# Reshaping a minibinder against protein DPCD

Our target is protein DPCD from Parabasalia: MTIAFPKAVAYNTGGYKTIVYDEKEGKQVVDICELDTGKLLARKERVRHTSGSDGPWEWTYGSPIEQKQEVETISASSKNPVFLRLDTDNEWQWRVRNIPYPANFYNVTVDEPKNQIVIRTTNKKYFKRIDAPEGEKFVPSKLQWAWSYNTLVIQHEKPPRVVAADKELCKWRRGLPLQEDKDPDCRV

We start from this 63-residue minibinder: QEDPDPVDFWYDLEDLVDLEDLEWFLEALEEAEREYAGTPAEPRIQLLKKIVEKEIAQLRAAQ

Computed backbone of the complex, before any changes:
Amino acid sequence: MTIAFPKAVAYNTGGYKTIVYDEKEGKQVVDICELDTGKLLARKERVRHTSGSDGPWEWTYGSPIEQKQEVETISASSKNPVFLRLDTDNEWQWRVRNIPYPANFYNVTVDEPKNQIVIRTTNKKYFKRIDAPEGEKFVPSKLQWAWSYNTLVIQHEKPPRVVAADKELCKWRRGLPLQEDKDPDCRV
Amino acid sequence: QEDPDPVDFWYDLEDLVDLEDLEWFLEALEEAEREYAGTPAEPRIQLLKKIVEKEIAQLRAAQ
């Protein structure tokens, strides 16, 4: 019922809105979204440790746009499958790209005791567990998947409560005021 | 004829959460060991097997 938004700082970063905020248990979050709509494009997270060293950044939504831009050498090193989450309005959605196996290799199921989606291939060379969002439960009858165009797409229906909460988050991100850019060259 | 690395397992160790998962992966490694016997990939497969077997043993001892 009540949605509490974290205290956050937002920047214009190359035409995207970058939002930095903290969550529980030392977690730092960076959201990258569309300026005009607040639509989430990418998210990375890390855990700050009491030992003084931070954990690594992990991309938990969308594509790591900056990571691709930071790799200046173009090579055939992108042969590995790429797993990412990228929802639609009404469905949680994950994609696995660059898997070289035919459509009949994939087995996608709900492990109900663990509340996870499990992706397996018949040749046993790909295995992935997907956690349900906090406080949510996967339902086998609401899970769908298809292989098309070198991509495995996995979808699970969002409850109406989640759809509504996502819309409120989008409005919140859109409404955050932008801080002054550090680089004055942005005026040129 | 394919990519230079013919033995690709795309598993995150964090996703192997119980004995069933580890045994599934061990089966996959046993199949690969047979497929790549006598090739340069075999030592890498055998190393992964030892790691997985150790994790299985540790998990069983914790039960």

The site consists of strands and loops rich in positive charge, including the target's Lys114, Arg120, Lys124, Lys125, Lys128 and Arg129, with Pro81, Tyr126 and Phe127 offering nonpolar surface. The binder meets it with an extended loop and its first helix.

Every structure and effect here is a model's prediction, untested by experiment. We compare each variant with the reference, the best design so far.

## 1. P6K+Y11A

This pair is predicted to diminish binding sharply, leaving no reliable bound arrangement. In the reference, the binder's Pro6 only grazes the target's Lys125, but Tyr11 lies against Lys124 through Phe127 and hydrogen-bonds to the Lys124 backbone. Losing that ring is a plausible cause, though the added lysine may also be unwelcome.

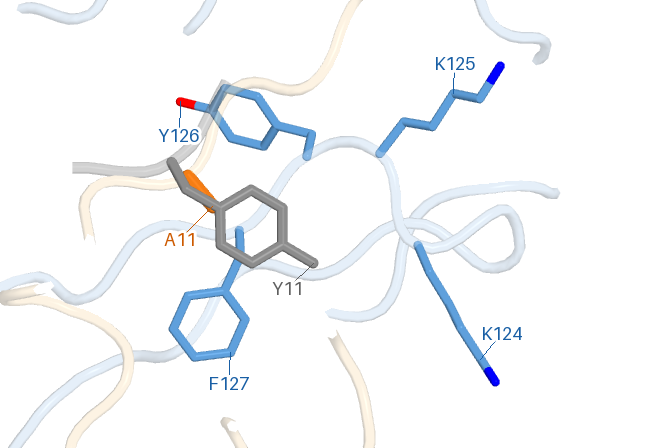
Y11A beside target Lys124 through Phe127, with the old side chain gray, the new one orange and target residues blue. Here and below, any dashes link polar atoms that lie close in one sampled model; the text follows the consensus of the predictions, so the two can differ.

## 2. P6K+F9Y+Y36E

Predicted binding falls steeply, and the model cannot place the binder with confidence. Its Phe9 normally rests on the target's Lys125, while Tyr36 has no lasting contact. P6K appears again, raising the suspicion of repulsion from Lys125, but it is never tested alone.

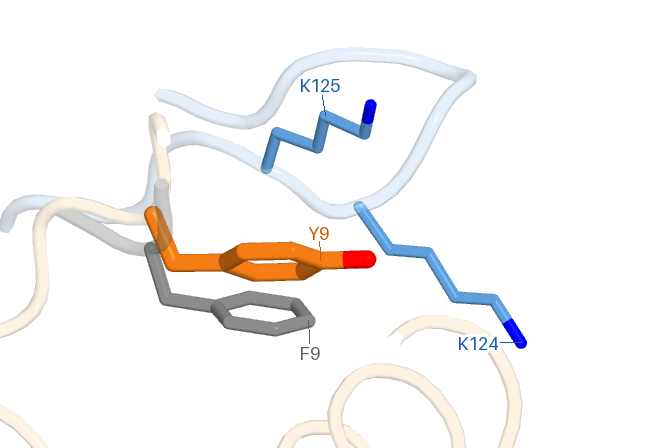
F9Y near target Lys124 and Lys125.

## 3. E14K+E31D

Together, these substitutions are predicted to boost binding. The binder's position 14, previously free of the target, now puts a positive charge near Lys128, and the shorter Asp31 gives up Glu31's salt bridge to the target's Lys124. Both look unfavorable, so the contacts do not explain the gain. This becomes our reference.

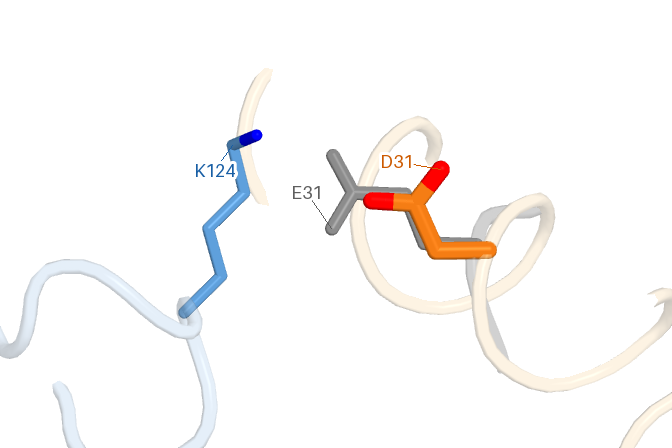
E31D next to target Lys124.

## 4. V7T+W10F+D18N

Here the model predicts diminished binding. The binder shifts, and Phe10 keeps Trp10's backbone hydrogen bonds but trades the target's Pro100 and Tyr101 for Asn80. Neutral Asn18 loses the salt bridge to the target's Lys114, and binder Val17 leaves that lysine too, which may account for the decline. Position 7 stays clear of the target.

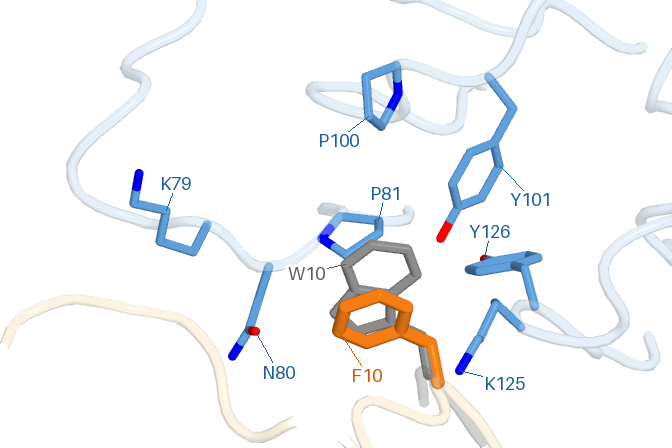
W10F among target Asn80, Pro81, Pro100, Tyr101 and Tyr126.

## 5. F9Y+Y11L+D15W

We see a large predicted drop in binding, with no dependable docking. Leucine cannot supply Tyr11's side-chain hydrogen bond, and bulky tryptophan cannot replace Asp15's salt bridge to the target's Lys128. Either loss could matter, as could the hydroxyl added at position 9, beside the target's Lys125.

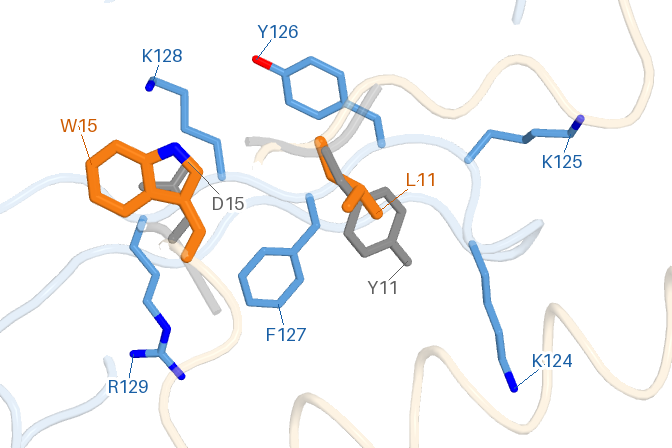
D15W and Y11L along target Lys124 through Arg129.

## 6. F9M+W10Y+W24F

This trio is predicted to boost binding greatly. The binder's Tyr10 contacts the target's Asn80, Pro81 and Tyr126 and keeps the backbone hydrogen bonds to Lys125 and Phe127. Phe24, in the first helix, preserves tryptophan's contacts with the target's Arg120, Lys124 and Phe127.

Met9 only brushes the target's Lys125, which gains salt bridges from the binder's Asp8 and Glu35. Smaller side chains may let these charges meet, but we cannot credit any one substitution. All three carry forward.

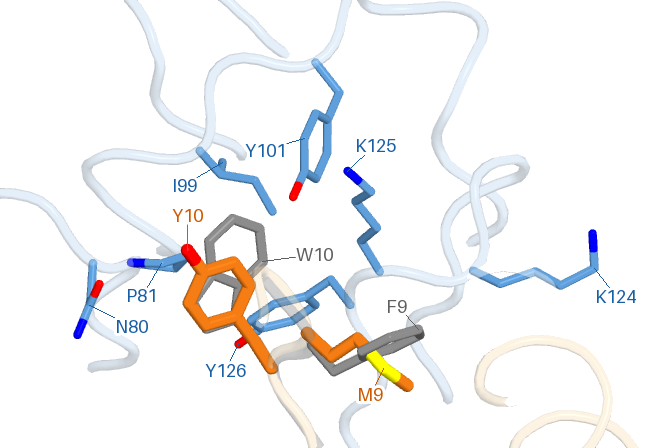
W10Y and F9M near target Asn80, Pro81, Lys125 and Tyr126.

## 7. D8V+D12Q+D31T

Binding is predicted to diminish greatly, and the placement becomes uncertain. In the current reference, the binder's Asp8 pairs with the target's Lys125, Asp31 pairs with Lys124, and Asp12 grazes Lys128. Removing three negative charges probably costs attraction to this positive surface.

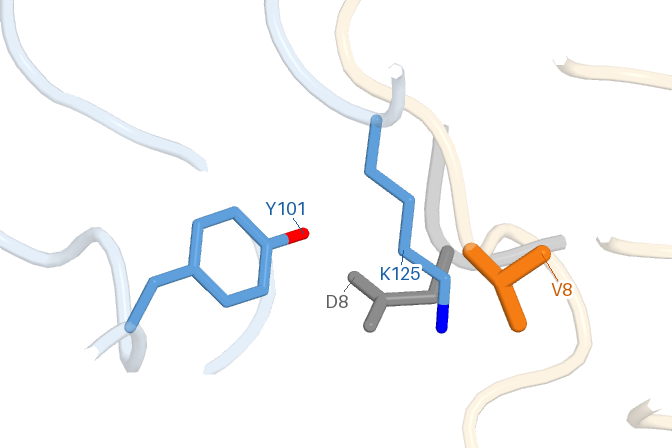
D8V near target Tyr101 and Lys125.

## 8. L48V+K54A

The prediction is again for much weaker binding. Both positions lie in the binder's second helix, without persistent target contact before or after, so the interface offers no explanation. Trimming these side chains might disturb the binder's own fold.

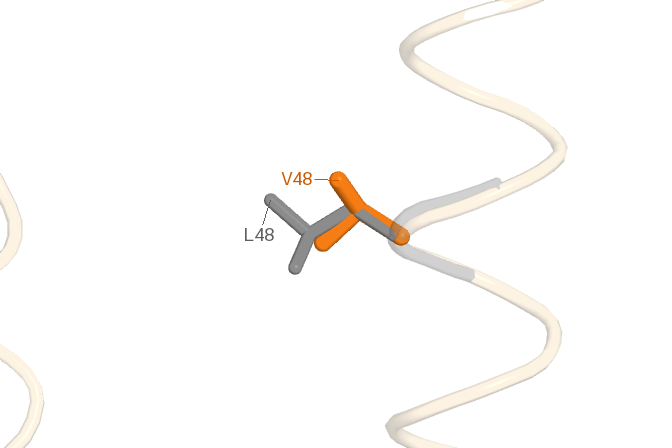
L48V, with no target residue close enough to draw.

## 9. Y10E+E20M

These two are predicted to diminish binding substantially. The binder's Glu10 keeps the backbone hydrogen bonds and touches the target's Tyr126, but loses Asn80 and Pro81, while binder Tyr11 leaves Lys125. Met20 drops a marginal contact with the target's Arg120. Negative charge, it seems, is a poor substitute for a ring against proline.

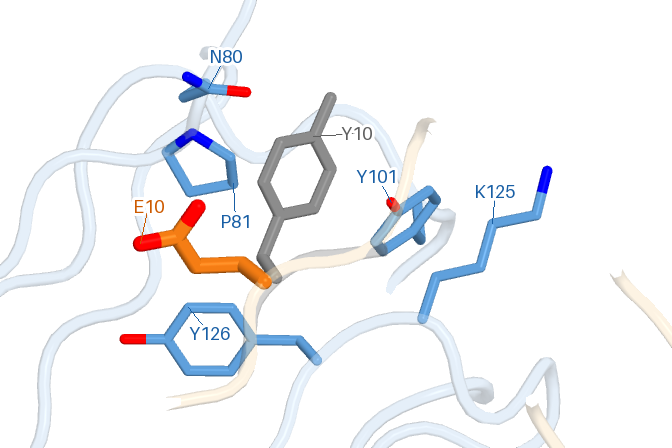
Y10E near target Asn80, Pro81 and Tyr126.

## 10. D12Y+K14P

Modelled binding suffers badly, with no credible complex emerging. The binder's Asp12 hardly reaches the target's Lys128, and Lys14 has no stable contact here, so direct contacts explain little. Proline's rigid backbone or the lost negative charge might unsettle the binding loop.

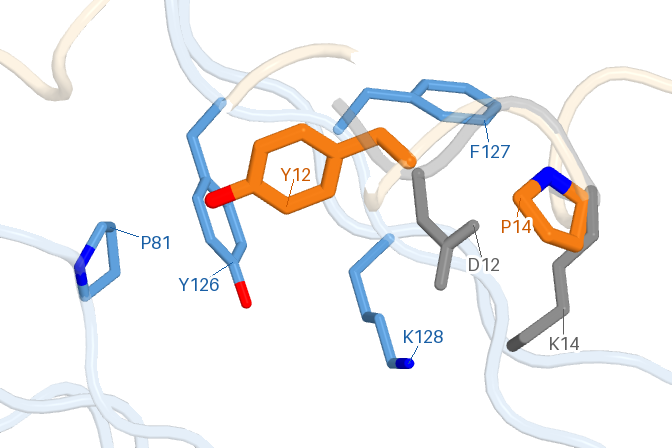
D12Y and K14P near target Tyr126, Phe127 and Lys128.

## 11. Y10Q+D12Q+D15E

The model expects a steep loss of binding and finds no convincing placement. Glutamines remove the binder's Tyr10 ring and Asp12 charge. Glu15 retains its charge, but its extra length may spoil Asp15's fit, which includes a salt bridge to the target's Lys128 and hydrogen bonds with Arg129.

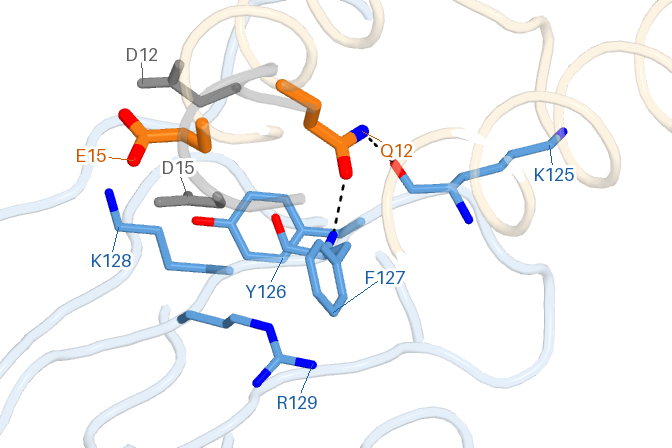
D15E and D12Q near target Phe127, Lys128 and Arg129.

## 12. Y10R+D18F

Predicted binding diminishes markedly. The binder's Arg10 reaches the target's Lys79 backbone but loses Asn80, Tyr126 and the backbone hydrogen bond to Phe127. Phe18 touches the target's Lys114 and Arg129 without Asp18's salt bridges, and binder Asp15 lets go of Lys128. The new contacts apparently cannot repay these losses.

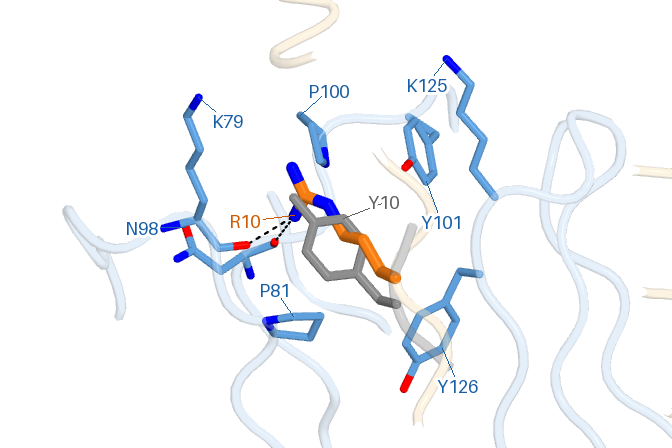
Y10R near target Lys79, Pro81, Lys125 and Tyr126.

## 13. D31N+I51E

A boost in binding is predicted for this pair. The binder's Asn31 only skims the target's Asn123 and Lys124, but Glu27 takes over the salt bridge to Lys124, suggesting that one acidic partner is enough. Glu51, in the second helix, stays off the target, although its charge might help from a distance. We carry both forward.

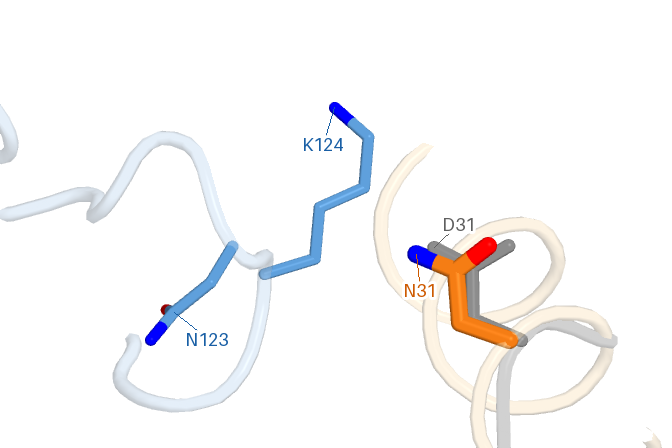
D31N beside target Asn123 and Lys124.

## 14. D18K+D21E

This combination is predicted to diminish binding heavily. The binder's Lys18 pairs with the target's Asp111, but gives up the bridges to Lys114 and Arg129 and now faces Arg129 with like charge. The longer Glu21 keeps Arg129, loses Arg120 and approaches the negative Asp111. Binder Glu20 picks up Arg120, but Val17 loses its contacts. The original aspartates appear to fit this charge pattern better.

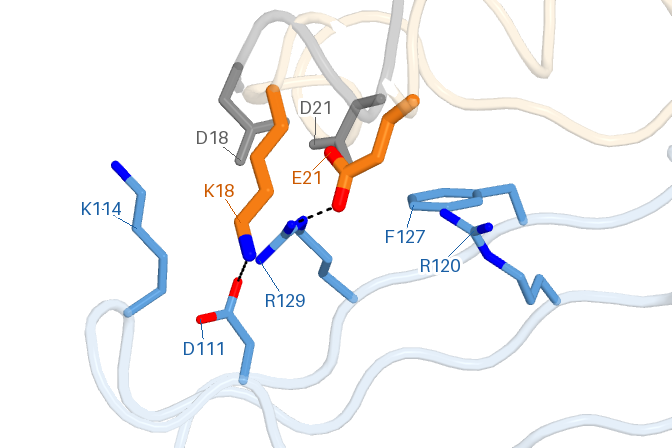
D21E and D18K among target Asp111, Lys114, Arg120, Phe127 and Arg129.

## 15. E20A+F24M

Expected binding drops a long way, and the binder's position is no longer certain. Its Glu20 only just meets the target's Arg120, whereas Phe24 sits against Arg120, Lys124 and Phe127. Flexible methionine may cover this patch less well than a ring, though the lost charge could contribute.

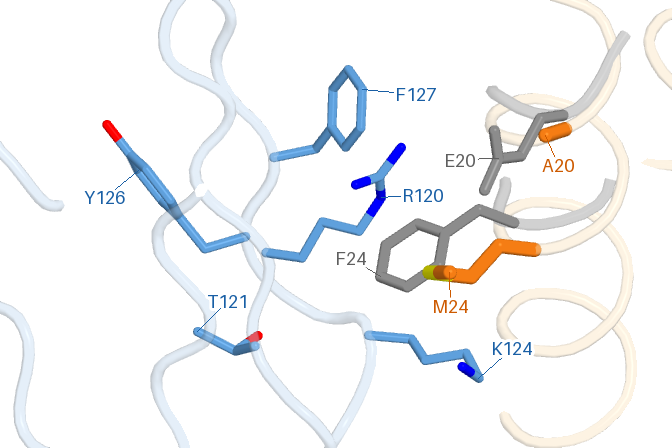
F24M and E20A, overlaid on the reference's pose, near target Arg120, Lys124 and Phe127.

## What this target wants

The best design is variant 13, carrying F9M+W10Y+E14K+W24F+E31N+I51E: QEDPDPVDMYYDLKDLVDLEDLEFFLEALENAEREYAGTPAEPRIQLLKKEVEKEIAQLRAAQ

It is predicted to bind far better than the starting design, with a confidently modelled interface.

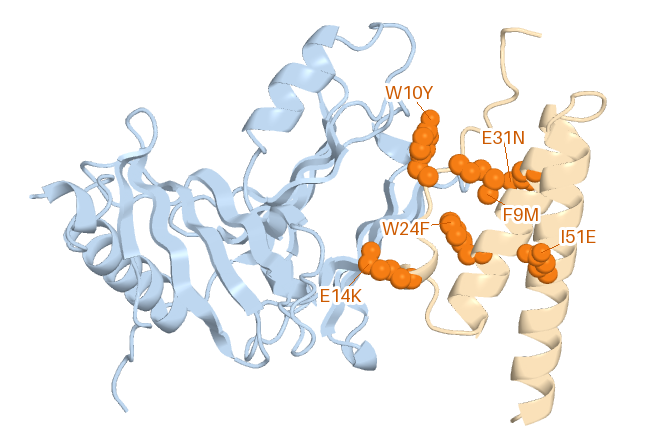
The final complex, with the target pale blue, the binder pale orange and side chains that differ from the start as orange spheres.

The predictions favor an aromatic core: binder Tyr10 against the target's Pro81 and Tyr126, with its backbone bonded to Lys125 and Phe127, and binder Tyr11 and Phe24 against Lys124 and Phe127. The binder's Leu16 and Val17 add nonpolar contact.

Around this core, they favor acids facing the target's positive charges. Binder Asp15 pairs with Lys128, Asp18 with Lys114 and Arg129, Asp21 with Arg120 and Arg129, Glu27 with Lys124, and Glu35 with Lys125. Position 31 can be neutral when Glu27 takes over.

They argue against nonaromatic residues at binder positions 10, 11 and 24, replacing the aspartates at 15, 18 and 21, stripping several acids at once, and trimming the second helix. Since every variant combines substitutions, these preferences for individual positions remain inferences.